The target was snRNA-activating protein complex subunit 1, from the nasuta subgroup.

Target sequence: MEHIVYDDCWQLLQRFGRISGDANAQFTLFCQCWHEMQMQHIYSAQTNQIEVIETTLAALHVAKRVACGRQTNGEPFQATRAQRIGGLYLLYAIYHKQPTKHFVKIEVSPRTWDSLVGFIEQLRLTCFENPDTQQVDINVTCHEPKIKRGRLNRRNTK

Starting minibinder sequence: QFSLASEAEAAKEAAFAFLYILKHAIRDDELRERLEAWVEELMKEFPLDEFEEEMEEELYYDFDDEDEEERRRR

Predicted complex (target, then binder):
Amino acid sequence: MEHIVYDDCWQLLQRFGRISGDANAQFTLFCQCWHEMQMQHIYSAQTNQIEVIETTLAALHVAKRVACGRQTNGEPFQATRAQRIGGLYLLYAIYHKQPTKHFVKIEVSPRTWDSLVGFIEQLRLTCFENPDTQQVDINVTCHEPKIKRGRLNRRNTK
Amino acid sequence: QFSLASEAEAAKEAAFAFLYILKHAIRDDELRERLEAWVEELMKEFPLDEFEEEMEEELYYDFDDEDEEERRRR
């Protein structure tokens, strides 16, 4: 059970990374991968709440490991930027979609925390401090929130 | 030549997913307390309420138009 969940979650993040690439790792593509792979079926074989909780913990563990970009066992493991972003999305998706409705929480070790903070700071710098385009255009784009609801409607046209 | 708008959008969405997890899903109160100042700084740059609604709608969007089970009962 746990091994199958690990494989399914890792395959999801590998697929997402291949489809999006580092520059286009948007949440809508993650959600498309989730639907195409029928990821909700990681819960289909569970017969009781304990097994559901164990499945959720296993999925969250994969998400945390990939978002950190490294394994804890000393093996060199290096997730791509898209796969790390996918790990953050997977944490979010599993937390929301767990059948036990937010019951399973996420534990974060200090080492995991340091890695995630560092990654988020890299993402933040990409958003606001990339000098390759006009800084004004990037800042204006990030500062204009009015399109959020309309953008969700445009995503539905997929 | 540049895909900065798409990259910036993905960075914002990834940051929101993480901030949401920090706000709602972390069990450890001590860790949450350590994070509050950092989360507040990031929240000035990422308006959470706008992303929260958008990303939840995206997550639960029915790409196949209906209940998959209903169609697959055949």

All structures and changes in binding described here were predicted by computation, and none was measured at the bench.

## Step 1: Arg73 to lysine

Lysine in place of Arg73, in the binder's fourth helix, left predicted affinity about the same, and the starting design remained the baseline. Neither side chain made lasting contact with the target. The modelled pose nevertheless moved, parting binder Ile26 from target Ile106, and binder Leu31 from target Val108 and Trp113, at no evident cost.

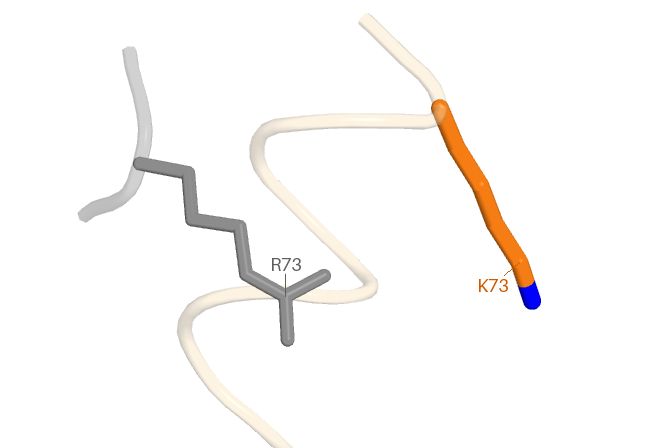
Lysine (orange) in place of Arg73 (gray), with the old binder laid onto the new pose; target residues, blue in close-ups, are too distant to appear. Throughout, dashed lines are the polar contacts of just the one model drawn; the text counts only contacts that most of the models share.

## Step 2: Leu59 to phenylalanine

With phenylalanine in place of Leu59, in the binder's third helix, predicted affinity fell sharply. Leucine had rested against Phe27, Tyr92, Ala93, His96 and Lys97 of the target. The ring reached Cys31 and Trp34 but gave up Tyr92 and His96, and as the binder shifted, its Trp38 lost a hydrogen bond to target Glu121. Both side chains are hydrophobic, so the likely problem was shape: a flat ring could not sit as the smaller, branched leucine had. Leu59 stayed.

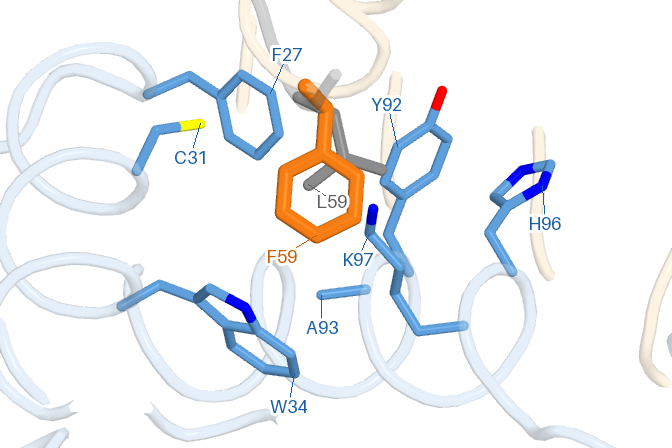
Phenylalanine in place of Leu59, with target Phe27, Cys31, Trp34, Tyr92, Ala93, His96 and Lys97.

## Step 3: Leu4 to lysine

Lysine in place of Leu4 made no real difference to predicted affinity and was not kept. In the binder's N-terminal loop, leucine had leaned on target Thr133, whereas lysine only grazed target Pro131. That a charged residue could replace a hydrophobic one suggested that the original packing contributed little.

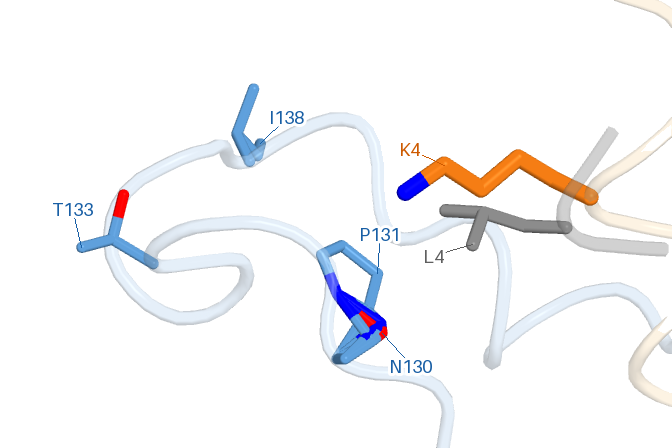
Lysine in place of Leu4, near target Asn130, Pro131, Thr133 and Ile138.

## Step 4: Tyr60 to leucine

Putting leucine in place of Tyr60, in the binder's third helix, made predicted affinity fall. Tyrosine had formed a hydrogen bond with the backbone of target His96 and lain against target Lys97. Leucine, which is shorter and has no hydroxyl, found no stable partner. The pose shifted and the binder's Ile26 and Leu31 lost contacts, but those same losses had been harmless in step 1, making tyrosine's own interactions the likelier explanation. The baseline kept Tyr60.

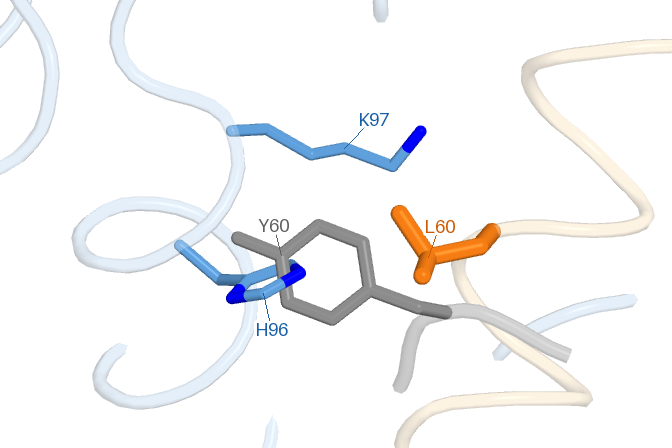
Leucine in place of Tyr60, beside target His96 and Lys97.

## Step 5: Met55 to glutamate

Glutamate in place of Met55 brought a large fall in predicted affinity and was discarded. From the binder's third helix, methionine had packed against the rings of target Phe27 and Tyr92. The mutant could not be placed reliably on the target, so its contacts were unknown. A plausible reason is that a carboxylate pays heavily for leaving water, and aromatic faces offer it little in return.

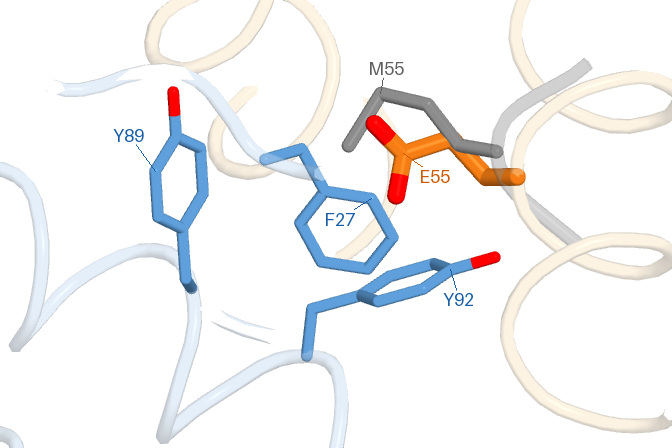
Glutamate in place of Met55, with target Phe27, Tyr89 and Tyr92.

## Step 6: Glu53 to serine

With serine in place of Glu53, predicted affinity held roughly steady, and the baseline was unchanged. Although the pose moved, neither residue engaged the target consistently. This position lay on the same binder helix as Met55, but residues two apart point in nearly opposite directions, which probably explained its greater tolerance.

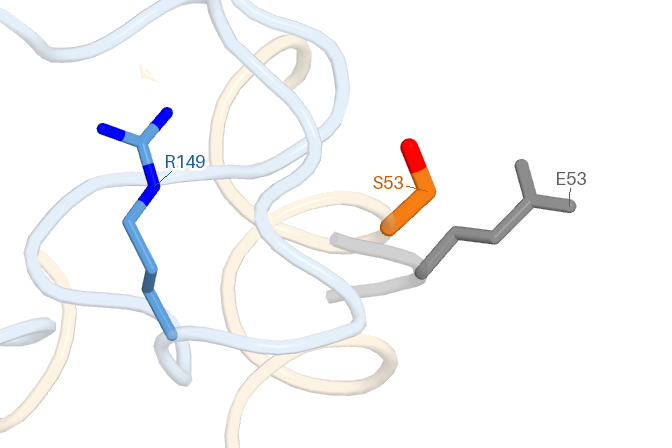
Serine in place of Glu53, with target Arg149.

## Step 7: Asp62 to methionine

Methionine went in place of Asp62, in the binder's third helix, and predicted affinity rose. Aspartate had had no regular partner on the target. Methionine settled against target Phe27, Phe30, Cys31 and Trp34, and its backbone formed a hydrogen bond with Trp34. A flexible, nonpolar side chain can adapt to such an aromatic cluster, and covering it probably drove the gain.

The pose also adjusted: binder Glu13 gained a hydrogen bond to target Tyr89, and binder Phe63 met target Trp34 and Ala93, while the binder's Ile26 and Leu31 again lost contacts. The Met62 design became the baseline.

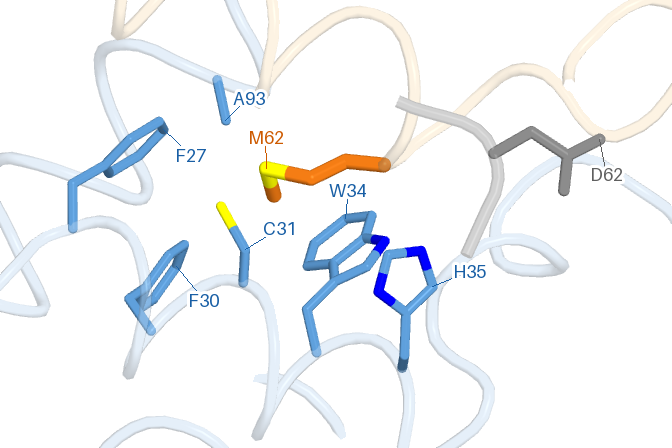
Methionine in place of Asp62, with the old binder laid onto the new pose, among target Phe27, Phe30, Cys31, Trp34, His35 and Ala93.

## Step 8: Ala14 to isoleucine

With isoleucine in place of Ala14, in the binder's first helix, predicted affinity fell steeply. Alanine had fitted against target Ile85 and Leu123, and isoleucine kept both while adding Tyr89. Yet the binder moved, breaking the hydrogen bonds from its Ser6 to target Ala23 and Gln26, and from its Glu7 backbone to Ala23. The bulkier side chain seemed to have pushed the helix out of position, a reminder that an added contact can signal crowding. Ala14 was retained.

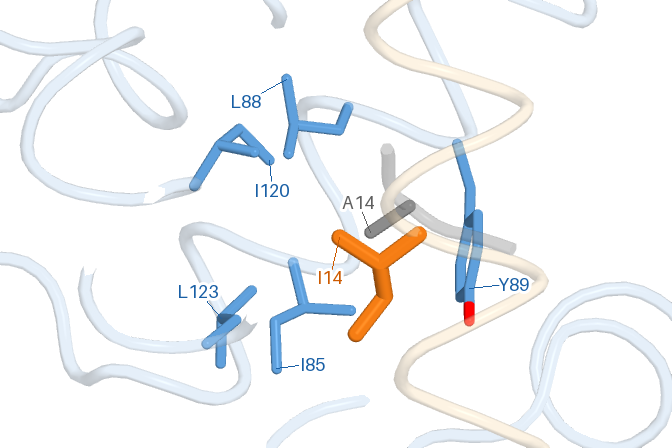
Isoleucine in place of Ala14, among target Ile85, Leu88, Tyr89, Ile120 and Leu123.

## Step 9: Ser3 to tryptophan

Tryptophan in place of Ser3, in the binder's N-terminal loop, left predicted affinity essentially unchanged and was not carried forward. Serine had only brushed target Ala23, and tryptophan found nowhere to settle on the target. New contacts between the binder's second helix and target Pro145 and Ile147 brought no clear benefit. A large hydrophobic side chain generally needs a matching surface to be useful.

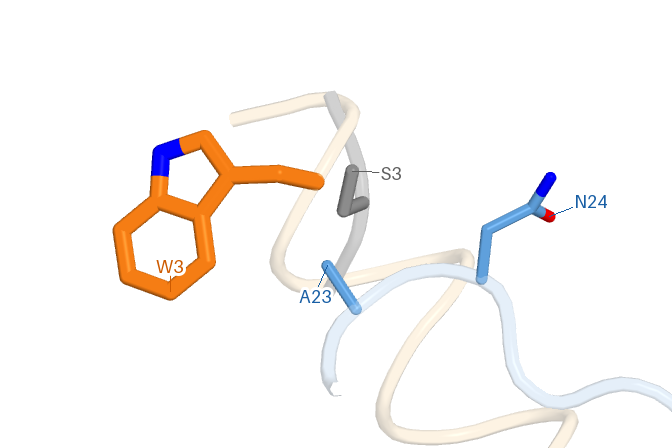
Tryptophan in place of Ser3, near target Ala23 and Asn24.

## Step 10: Ser6 to threonine

Threonine in place of Ser6 had little effect on predicted affinity, so the baseline kept serine. Near the start of the binder's first helix, serine had made hydrogen bonds to a target loop, at Asn24, Gln26 and the backbone of Ala23. Threonine simply rested against Asn24 and Gln26, and binder Glu13 lost its bond to target Tyr89. These hydrogen bonds appeared dispensable, perhaps because water could satisfy the same groups.

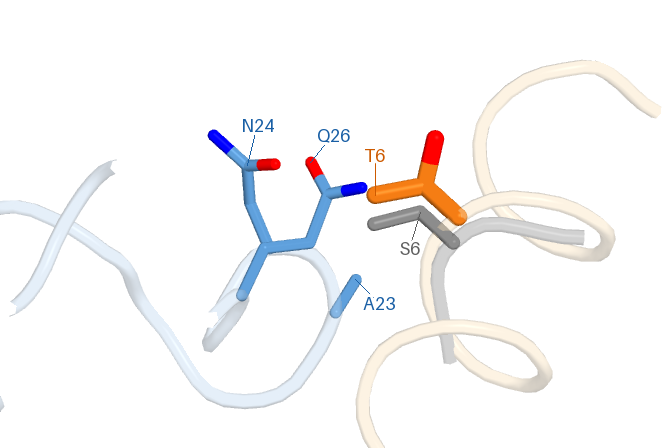
Threonine in place of Ser6, beside target Ala23, Asn24 and Gln26.

## Step 11: Phe18 to arginine

When arginine stood in place of Phe18, predicted affinity fell a long way, and the mutation was dropped. This ring on the binder's first helix had nestled against target Leu88, Leu116 and Ile120. No dependable pose emerged with arginine. Those aliphatic residues offer nothing to balance a positive charge, so the mutation probably removed a hydrophobic anchor and added a penalty for burying charge.

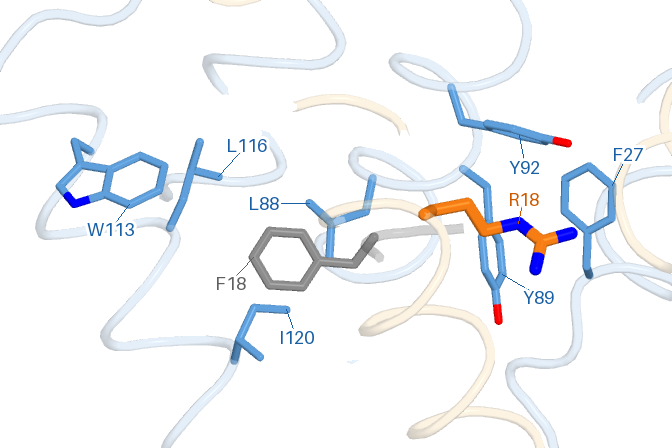
Arginine in place of Phe18, with target residues including Leu88, Trp113, Leu116 and Ile120.

## Step 12: Ser6 to proline

With proline in place of Ser6, predicted affinity rose. Proline gave up serine's hydrogen bonds and only skimmed target Ala23, Asn24 and Gln26. In the shifted pose, binder Glu7 and Ala11 left target Thr126 and met Cys127, Ala11 also reached target Phe128, and binder Lys12 moved off Cys127.

Proline's own contacts did not explain the gain. Its rigid ring is often well accommodated at the start of a helix, so it may have steadied or reseated this one. Pro6 joined Met62 in the baseline.

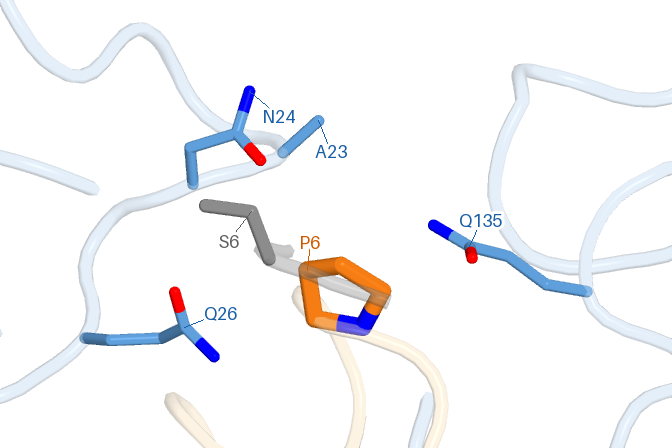
Proline in place of Ser6, with target Ala23, Asn24, Gln26 and Gln135.

## Step 13: Phe63 to isoleucine

Isoleucine in place of Phe63, in the binder's third helix, caused a steep fall in predicted affinity. Phenylalanine had spanned target Trp34, Tyr43 and Lys97, but isoleucine retained only Lys97. The pose changed, and distant contacts went too, including the hydrogen bond from binder Glu9 to target Gln26. Hydrophobicity alone seemed insufficient where the target's aromatic residues called for the reach and flat surface of a ring. Phe63 stayed.

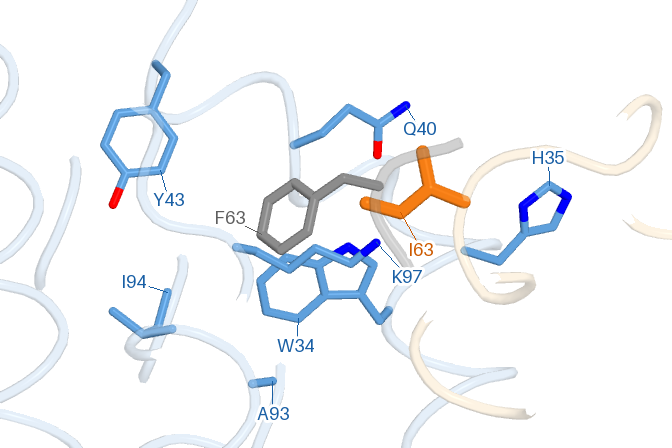
Isoleucine in place of Phe63, with target residues including Trp34, Tyr43 and Lys97.

## Step 14: Leu59 to tryptophan

Tryptophan was tried in place of Leu59, and predicted affinity fell far below the baseline. The indole kept target Ala93 and Lys97 and picked up Phe27, but lost Tyr92 and His96, just as phenylalanine had in step 2. As the binder shifted, its first helix also lost contacts with target Ile120 and Phe128. Both aromatic substitutions thus pointed to a space better shaped for leucine, which was kept.

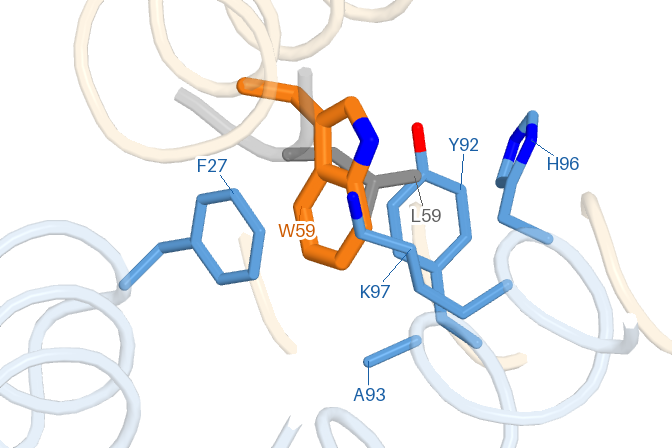
Tryptophan in place of Leu59, among target Phe27, Tyr92, Ala93, His96 and Lys97.

## Step 15: Arg73 to lysine

Lysine in place of Arg73, now in a binder carrying Pro6 and Met62, again left predicted affinity about level and was not adopted. Neither residue held on to the target. Elsewhere, binder Met62 gained contact with target Ala93, and binder Glu45 was no longer close to the like charge of target Glu129, without any clear net effect.

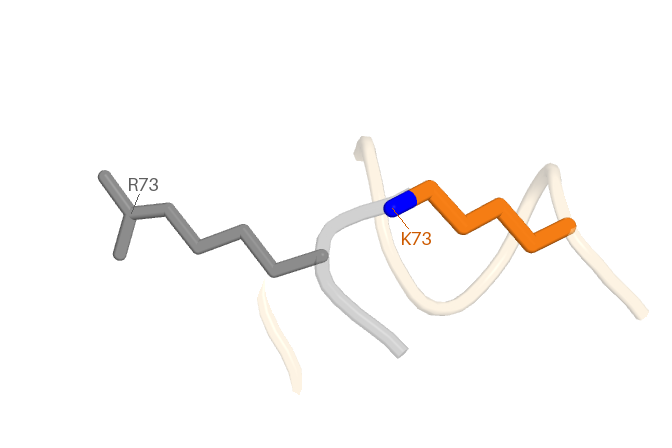
Lysine in place of Arg73, with the old binder laid onto the new pose and no target residue near enough to draw.

## Step 16: Ile21 to valine

With valine in place of Ile21, in the binder's first helix, predicted affinity fell heavily, and isoleucine was retained. Isoleucine had touched target Leu91, Tyr92 and Ile106. Valine, one carbon smaller, kept Leu91 and Tyr92 but no longer reached Ile106. Contacts earlier in the helix also changed, with binder Ala11 losing target Cys127 and Phe128. The substitution probably left a gap in tight hydrophobic packing, where even a conservative mutation can be costly.

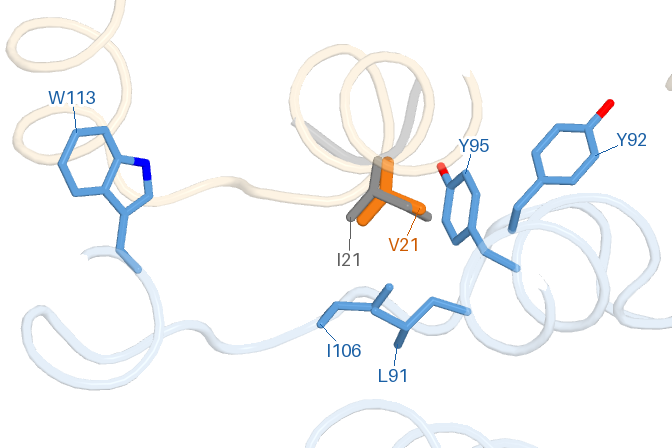
Valine in place of Ile21, with target Leu91, Tyr92, Tyr95, Ile106 and Trp113.

## The resulting design and what the target favored

The best design was the baseline set in step 12, with proline in place of Ser6 and methionine in place of Asp62. Its predicted affinity had risen far above that of the starting design, and its interface was modelled with confidence.

Final sequence: QFSLAPEAEAAKEAAFAFLYILKHAIRDDELRERLEAWVEELMKEFPLDEFEEEMEEELYYMFDDEDEEERRRR

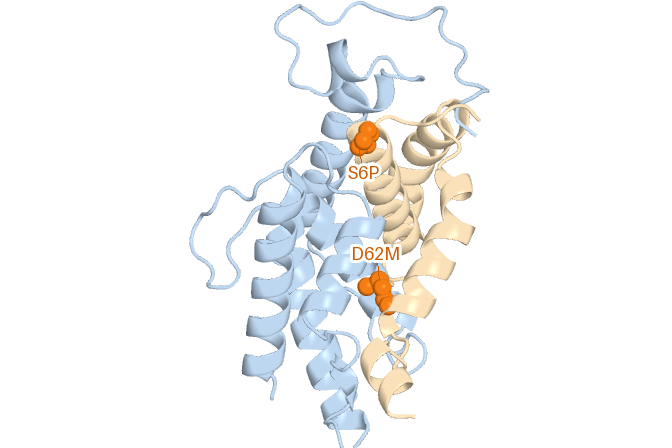
The whole final complex, with the target pale blue, the binder pale orange, and the changed side chains, Pro6 and Met62, as orange spheres.

The predictions favored closely fitted hydrophobic side chains on the binder's first and third helices. On the first, that meant a small residue at position 14 against target Ile85, a large nonpolar one at 18 against target Leu88, Leu116 and Ile120, and isoleucine at 21 to reach target Ile106. At position 6, proline was preferred to serine or threonine.

On the third helix, the predictions favored methionine at 55 against target Phe27 and Tyr92, leucine at 59 against target Tyr92 and His96, methionine at 62 in the target's cluster of Phe27, Phe30, Cys31 and Trp34, and an aromatic ring at 63 beside target Trp34 and Tyr43. Tyrosine was preferred to leucine at 60 in the starting design, although it made no steady contact in the final model. That model also included salt bridges from binder Glu7, Arg34 and Glu45 to target Arg81, Asp114 and Arg124, respectively, and binder Trp38 against target Val117 and Ile120, but no step tested those positions.

The mutations tried at binder positions 3, 4, 53 and 73 made little predicted difference. The changes to avoid, according to the predictions, were charge at 18 or 55, extra bulk at 14 or 59, and shorter side chains at 21 or 63.